Researcher: A lone histidine sits beside arginines and leucines at one end of the site on this target, a PIN-family toxin from a Chloroflexota toxin-antitoxin system.

The target sequence is: MIRAVIDTNLIISYLLTQSETTSQLIAHWERGNFVYVISPAMLNELKEVVQRPRLRQHIKGDPAILLDLIEMEAELALHVPTLVGICRDPKDDPIIACAVGGQAAYLVTGDADLLTMVTYQGVTMMRVYDFVNLLNDIETKSR

The starting 70-residue minibinder is: MKLTSKERAKRKVEKIMRPYRKRIEEFKAAGVKGEEYEKLIDELFYELLPAFKDSYNYQVMLEELEKAAE

This is the structural model for those sequences.
Amino acid sequence: MIRAVIDTNLIISYLLTQSETTSQLIAHWERGNFVYVISPAMLNELKEVVQRPRLRQHIKGDPAILLDLIEMEAELALHVPTLVGICRDPKDDPIIACAVGGQAAYLVTGDADLLTMVTYQGVTMMRVYDFVNLLNDIETKSR
Amino acid sequence: MKLTSKERAKRKVEKIMRPYRKRIEEFKAAGVKGEEYEKLIDELFYELLPAFKDSYNYQVMLEELEKAAE
């Protein structure tokens, strides 16, 4: 089973836009096509961000529905290492730390600084579009 | 040294926000943050949103919008 960390911004993008790509990502997760790995820190960040008025007023529907599902169904990485100086932007170190500590094969992101790293300690950085295509290919072959 | 992805996102917000700055500051200086002000901030939000469809830097977008509106 594929294990992946999802950049918090991608969940925010889904809540704001329901774009085809982010909708397919969420649908794959809901169908059980990958394990969504998240840390307590990232879950708390997501919960806080979606409640900020300047964002919340533009989210269609109730974000608590998805956030409750993530809290209940995503795999919580409990042994996240403290990584310092790994990413060009140190604010990204916790995202990679989640992927390493949660033993994720993929870190799904649109952040160029992460994508330029290509890999780190067995974690492959991947764009959303490419990750969704990977999942589509696997799903098709498993039929 | 070239800019990080988040530094580039901040510059993109500033570029898009620039035509709105004078009007935002006029509302803030007048102490008027009612319906008309909120409408202006909503216009800016929707001007920003498409600019981040590929990078997904929505947290940077939100932070910079909040700083301007504060």
């Amino acid at each position: 089973m594929i294990r992946a960390v999802i950049d918090t911004n991608l969940i925010i993008s889904y809540l704001l836009t329901q774009s085809e790509t982010t909708s397919q990502l969420i649908a794959h997760w809901e169908r059980g096509n990958f394990v969504y790995v998240i840390s307590p820190a990232m879950l708390n960040e997501l919960k806080e961000v979606v409640q900020r008025p300047r964002l919340r007023q533009h989210i269609k529907g109730d974000p608590a529905i998805l956030l409750d599902l993530i809290e209940m169904e995503a795999e919580l990485a409990l042994h996240v290492p403290t990584l310092v100086g790994i990413c060009r932007d140190p604010k990204d170190d916790p995202i990679i730390a989640c992927a390493v500590g949660g033993q994720a094969a993929y870190l799904v992101t649109g952040d160029a600084d992460l994508l330029t790293m290509v890999t780190y300690q067995g974690v492959t950085m991947m764009r959303v579009y490419d990750f969704v295509n990977l999942l589509n290919d696997i799903e098709t072959k498993s039929r | 040294m070239k800019l990080t992805s988040k530094e580039r996102a901040k510059r993109k917000v500033e570029k898009i926000m620039r035509p709105y700055r004078k009007r935002i500051e006029e509302f803030k200086a007048a102490g008027v943050k009612g319906e008309e002000y909120e409408k202006l901030i909503d216009e800016l939000f929707y001007e920003l949103l498409p600019a981040f469809k590929d990078s997904y830097n929505y947290q940077v977008m939100l932070e910079e919008l909040e700083k301007a509106a504060e």

How do they fit together?

Modeller: The binder's second and third helices cover that histidine, H58, and the nearby L16, R52 and R54. The loop between those helices lies by target N9 and L10, while the binder's N-terminal end reaches R88 and several aspartates. The structures and the effects on binding are all predictions, and they may be mistaken. Each mutant is compared with the parent, the best design up to that point.

Researcher: What does D42S do?

Modeller: It scores above the starting design. In the binder's second helix, D42 hydrogen-bonds to target Q57 and H58 and rests against H58, whereas serine only grazes them. The lost contacts don't explain the gain, though a small neutral residue may cost less to shed water from than a carboxylate. This mutant becomes the parent.

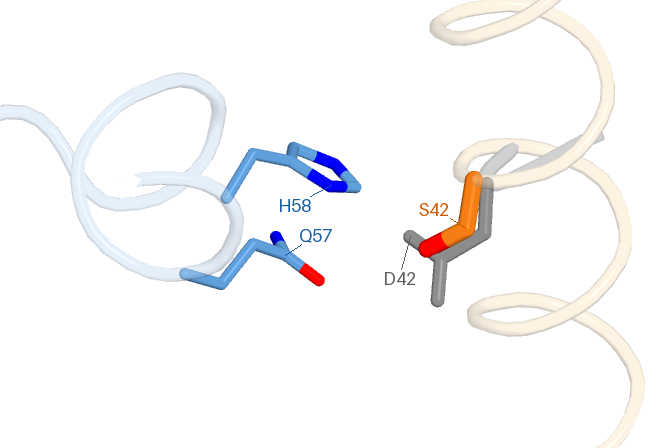
D42S beside target Q57 and H58, with the old side chain gray, the new one orange and the target's residues blue. Only one of the repeated predictions is pictured each time, with dashes for its possible hydrogen bonds; some don't hold up in repeat predictions, and the text doesn't count them.

Researcher: And S42N/F45H?

Modeller: The modelled interaction gets much weaker, and no reliable pose emerges. In the parent, F45 sits one helical turn from S42 and presses against target L16, L55 and H58. Histidine is more polar and probably suits those leucines poorly, but the larger asparagine at 42 could also contribute.

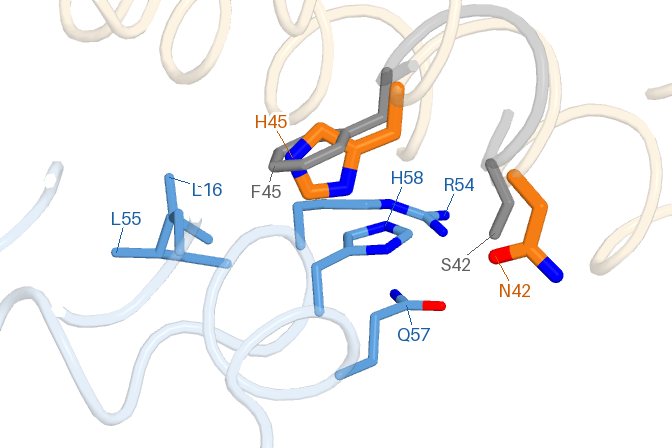
S42N/F45H laid onto the parent's pose, near target L16, L55, Q57 and H58.

Researcher: What about F45K alone?

Modeller: It scores far below the parent. The ring that covers target L16 and L55 gives way to a flexible, charged chain, and the binder's placement becomes uncertain. Lysine would presumably bring its charge into a greasy patch, close to the target's positive R54.

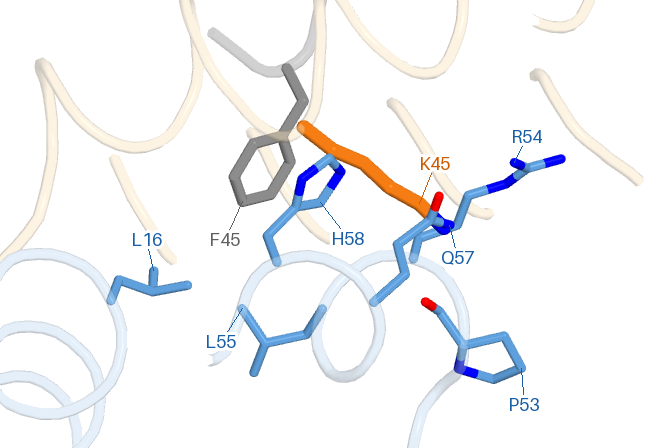
F45K overlaid on the parent's pose, with target L16, R54, L55 and H58.

Researcher: How does T4N/Y56V fare?

Modeller: It is expected to hurt greatly. The parent's T4, near the N-terminus, leans on target R88. Its loop residue Y56 lies against target L10, S13 and V128 and makes a backbone hydrogen bond to N9. The mutant has no dependable pose. Valine may be too short to span the tyrosine's surface, although the two mutations can't be separated.

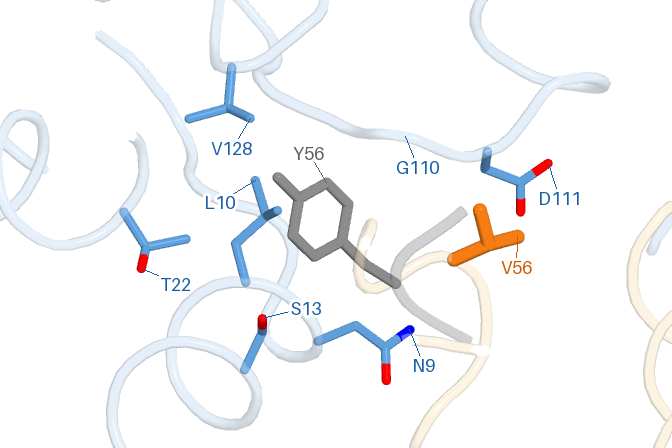
Y56V among target N9, L10, S13 and V128.

Researcher: And Y56D/L62K?

Modeller: That pair is far inferior by the score, with no convincing docked arrangement. Aspartate puts a charge where the tyrosine meets target L10 and V128. In the third helix, L62 nestles against target R52, R54 and L55, using the fact that arginine has a hydrocarbon stem. Lysine there may be repelled by the charged tips. Either mutation could account for the loss.

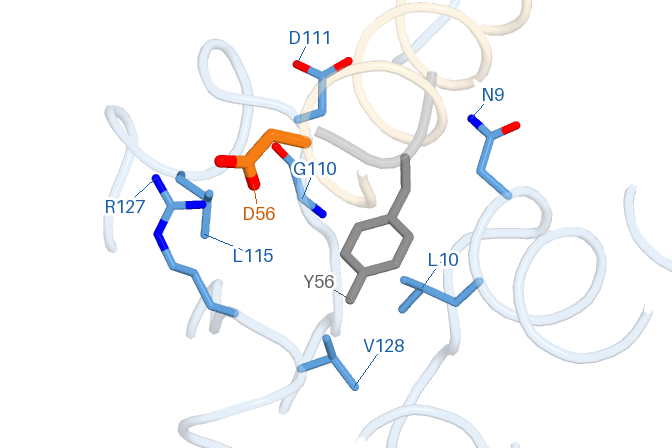
Y56D placed on the parent's pose, near target N9, L10, D111 and V128.

Researcher: What happens with Y46L/L49I?

Modeller: It scores about level with the parent. Both positions are in the second helix. Leucine at 46 still rests on target H58 but lacks the tyrosine's hydrogen bond, while residue 49 goes from brushing target L16 to brushing T17. Binder S42 gains a hydrogen bond to H58, and binder F45 and Q59 pick up contact with R54 and N9, respectively. The tyrosine's bond seems dispensable, or is compensated. The parent stays.

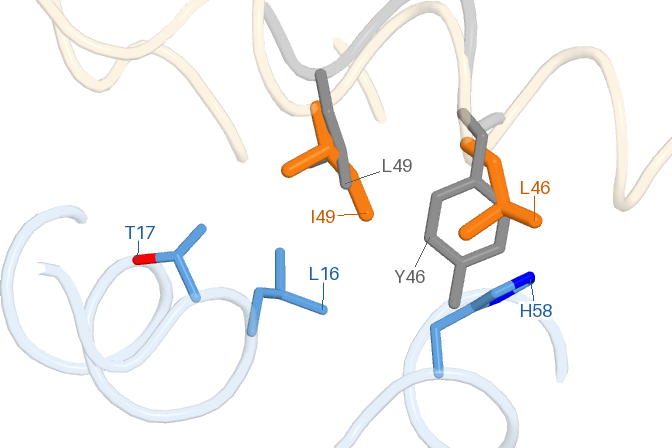
Y46L/L49I next to target L16, T17 and H58.

Researcher: What does F45L give?

Modeller: A much weaker modelled interaction, without a trustworthy pose. Leucine keeps the hydrophobic character, so greasiness alone appears insufficient against target L16, L55 and H58. Taken with the histidine and lysine mutants, this suggests a need for a broad, flat, nonpolar ring.

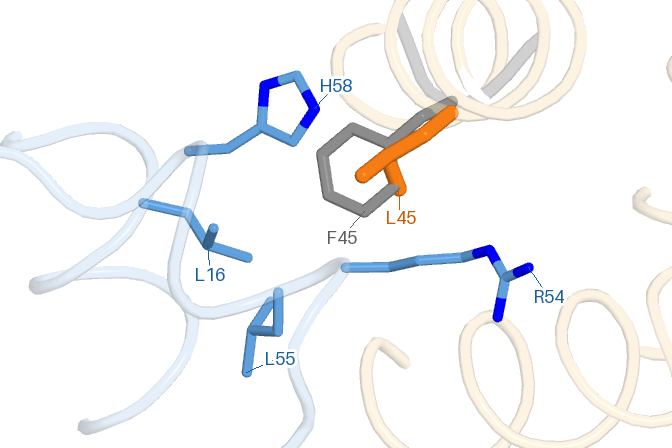
F45L facing target L16, R54, L55 and H58.

Researcher: And L3F/L65M?

Modeller: It scores below the parent. Residue 3, in the N-terminal loop, keeps its backbone hydrogen bond to target R88. In the third helix, L65 just reaches target R54, whereas methionine makes no lasting contact. Binder L49 also settles against target T17. These small shifts don't account for the decline.

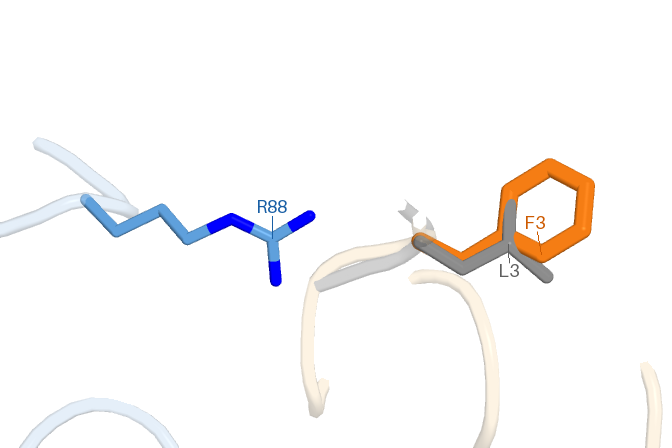
L3F beside target R88.

Researcher: How about S5A/E70D?

Modeller: This mutant is inferior by the score. Residue 5, at the start of the first helix, retains its backbone hydrogen bond to target D113, and the C-terminal residue 70 retains its salt bridge with target R54. The contacts therefore offer no explanation. Serine often caps the start of a helix, which alanine cannot do, but that is only a possible cause.

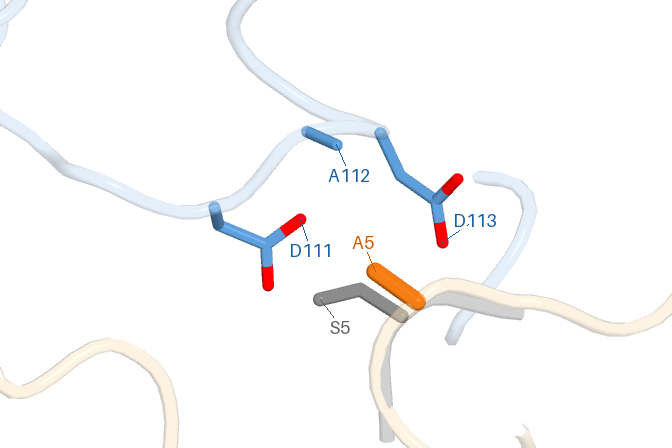
S5A near target D111, A112 and D113.

Researcher: What is the effect of Y56Q?

Modeller: It is expected to hurt a great deal. Glutamine still meets target L10 but loses the tyrosine's contact with S13 and V128, along with the backbone bond to N9. A new hydrogen bond from binder S5 to target D111 doesn't compensate. The tyrosine probably both fills this surface and holds the loop where its backbone can bond.

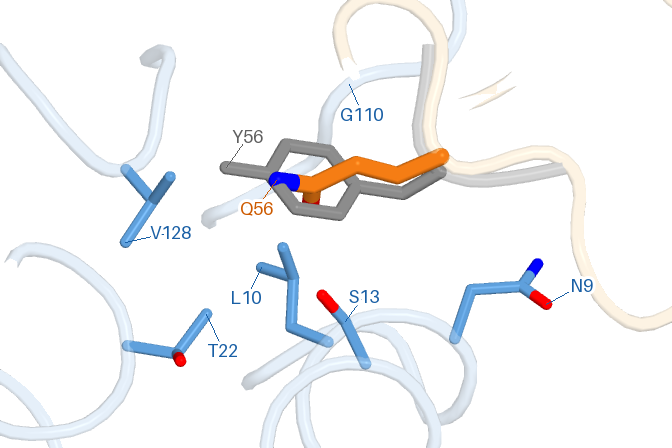
Y56Q with target N9, L10, S13 and V128.

Researcher: And S42P?

Modeller: The score falls far below the parent's, and the binder cannot be placed with confidence. Serine hardly touches target Q57 and H58, so there is little contact to lose. More likely, proline, which has no backbone amide hydrogen, distorts the helix carrying F45.

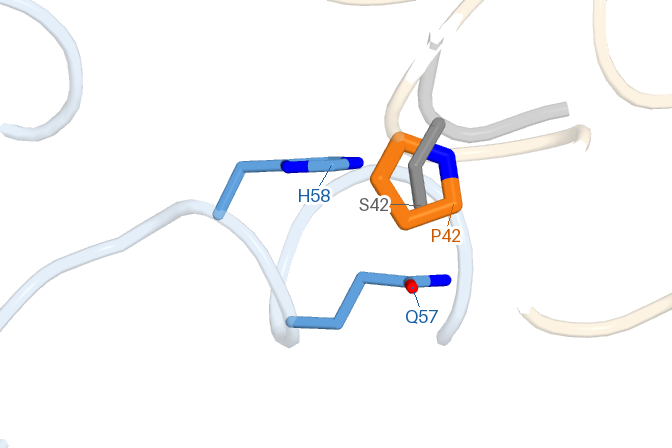
S42P superimposed on the parent's pose, by target Q57 and H58.

Researcher: What does A69K do?

Modeller: The modelled interaction weakens sharply, leaving no settled pose. A69, at the end of the third helix, only skims target R54. A long positive side chain might crowd or repel that arginine, which pairs with binder E38 and E70. Even a position with little contact can have limits on what fits.

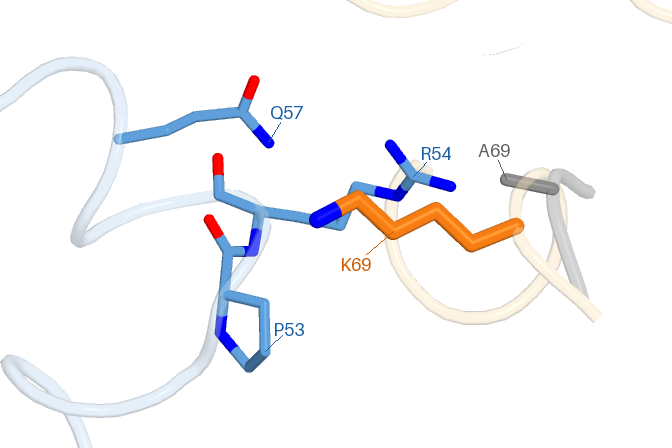
A69K laid onto the parent's pose, near target P53, R54 and Q57.

Researcher: How does Y46F/Q59P compare?

Modeller: It is far inferior by the score. Phenylalanine stays on target H58 without the hydrogen bond. Q59, early in the third helix, bonds through its backbone to target N9 and touches I12; proline merely rests against N9. Binder S5 gains hydrogen bonds to D111 and D113, and Y56 gains contact with N9, but binder K6 loses its salt bridge to D111 and F45 leaves L16. Since the Y46L mutant tolerates losing the hydroxyl, proline is the likelier cause.

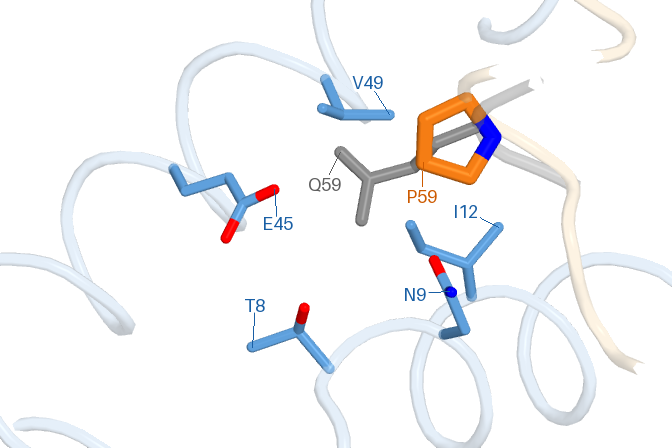
Q59P among target T8, N9, I12, E45 and V49.

Researcher: And Y56F/Q59S?

Modeller: Together they are expected to hurt badly. Phenylalanine keeps the backbone bond to target N9 but lies on G110 instead of L10, S13 and V128. Serine at 59 scarcely reaches N9, giving up both the backbone bond and I12. Binder S5 again gains a hydrogen bond to D111. The loop seems to sit differently, though I can't assign that to either mutation.

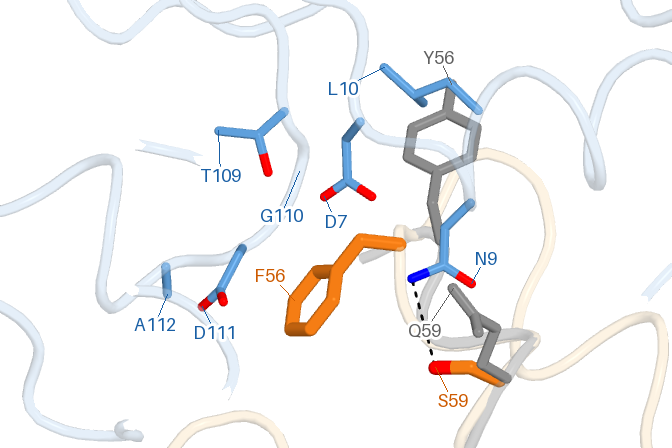
Y56F/Q59S near target N9, L10, G110 and D111.

Researcher: What about T4D/I41T?

Modeller: It scores far below the parent and yields no reliable pose. In the parent, T4 touches target R88, and I41 in the second helix lies against target R54. Aspartate at 4 could be repelled by the target's nearby D89 and D113, while the smaller, polar threonine at 41 may cover R54 less well. Their shares are unknown.

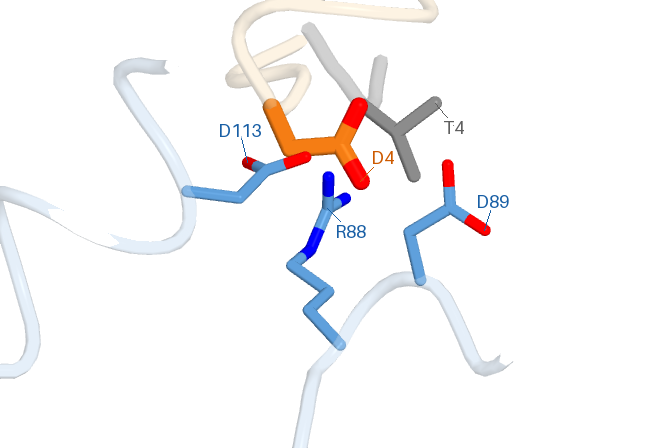
T4D overlaid on the parent's pose, with target R88, D89 and D113.

Researcher: And K2Y/E70D?

Modeller: It is superior by the score. Residue 2, in the N-terminal loop, loses its backbone bond to target R88 and now only brushes it. Binder T4 shifts from R88 to D89, binder K6 gains contact with target K91, and D70 keeps the salt bridge to R54. Removing a positive charge near R88 may let this end settle better. However, neither mutation appears alone, and E70D also occurs in the lower-scoring S5A/E70D. Both are carried into the new parent.

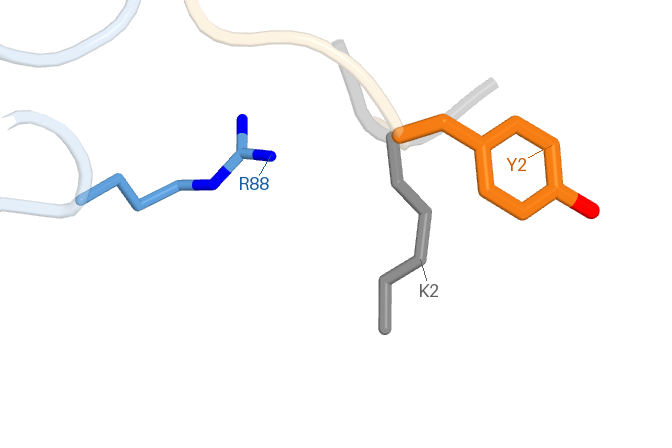
K2Y beside target R88.

Researcher: What does Q59T do?

Modeller: The modelled interaction is essentially unchanged. Threonine keeps the backbone bond to target N9 and trades contact with I12 for packing and a further hydrogen bond with N9. That shared backbone bond, missing in the proline and serine mutants, may matter more than the glutamine side chain. The parent keeps Q59.

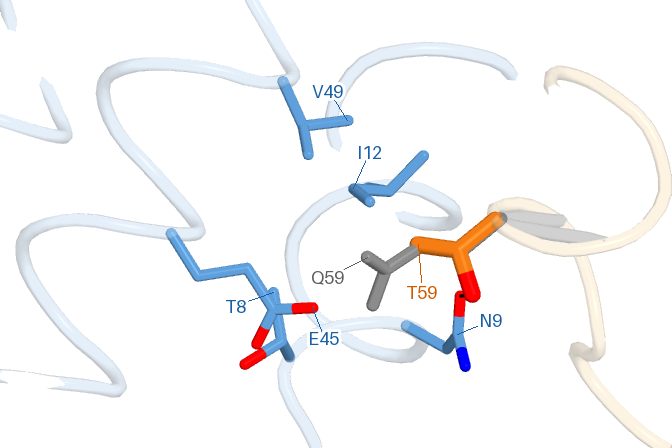
Q59T among target T8, N9, I12, E45 and V49.

Researcher: Which design is best overall?

Modeller: The one carrying K2Y/D42S/E70D. It scores far above the start, and its interface is predicted with confidence.

Its sequence is: MYLTSKERAKRKVEKIMRPYRKRIEEFKAAGVKGEEYEKLISELFYELLPAFKDSYNYQVMLEELEKAAD

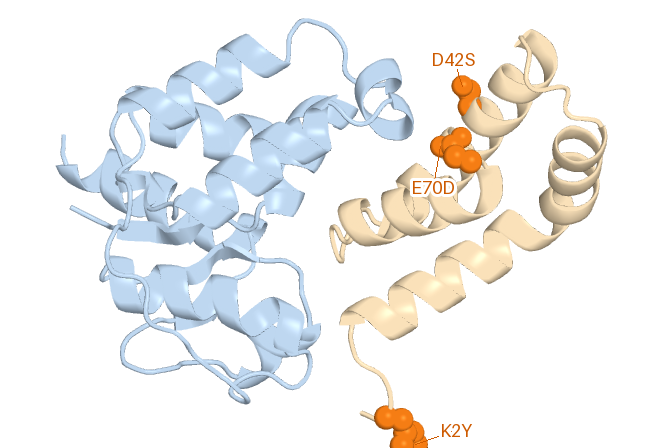
The final complex, with the target pale blue, the binder pale orange and the side chains that differ from the start as orange spheres.

Researcher: What does this target want from a binder?

Modeller: The predictions favor phenylalanine at binder position 45, against target L16, L55 and H58, and tyrosine at 56, across L10, S13 and V128. Even leucine at 45 or glutamine at 56 scores far lower. They also favor backbone hydrogen bonds to target N9 from binder residues 56, 58 and 59, with glutamine or threonine at 59.

Around target R52 and R54, the best model uses hydrophobic I41 and L62 for packing and acidic E38, E66 and D70 for salt bridges. At the other end, binder K6 pairs with target D89, D92 and D111, and the backbone of S5 bonds to D113. These positions are either unvaried or changed only in pairs, so their individual roles are less certain.

Serine is favored over aspartate at binder position 42, while 46 and 49 appear to accept other hydrophobic residues. The predictions argue against shrinking the aromatics at 45 and 56 or making them more polar, against proline at 42 and probably 59, and against lysine at 69, beside target R54.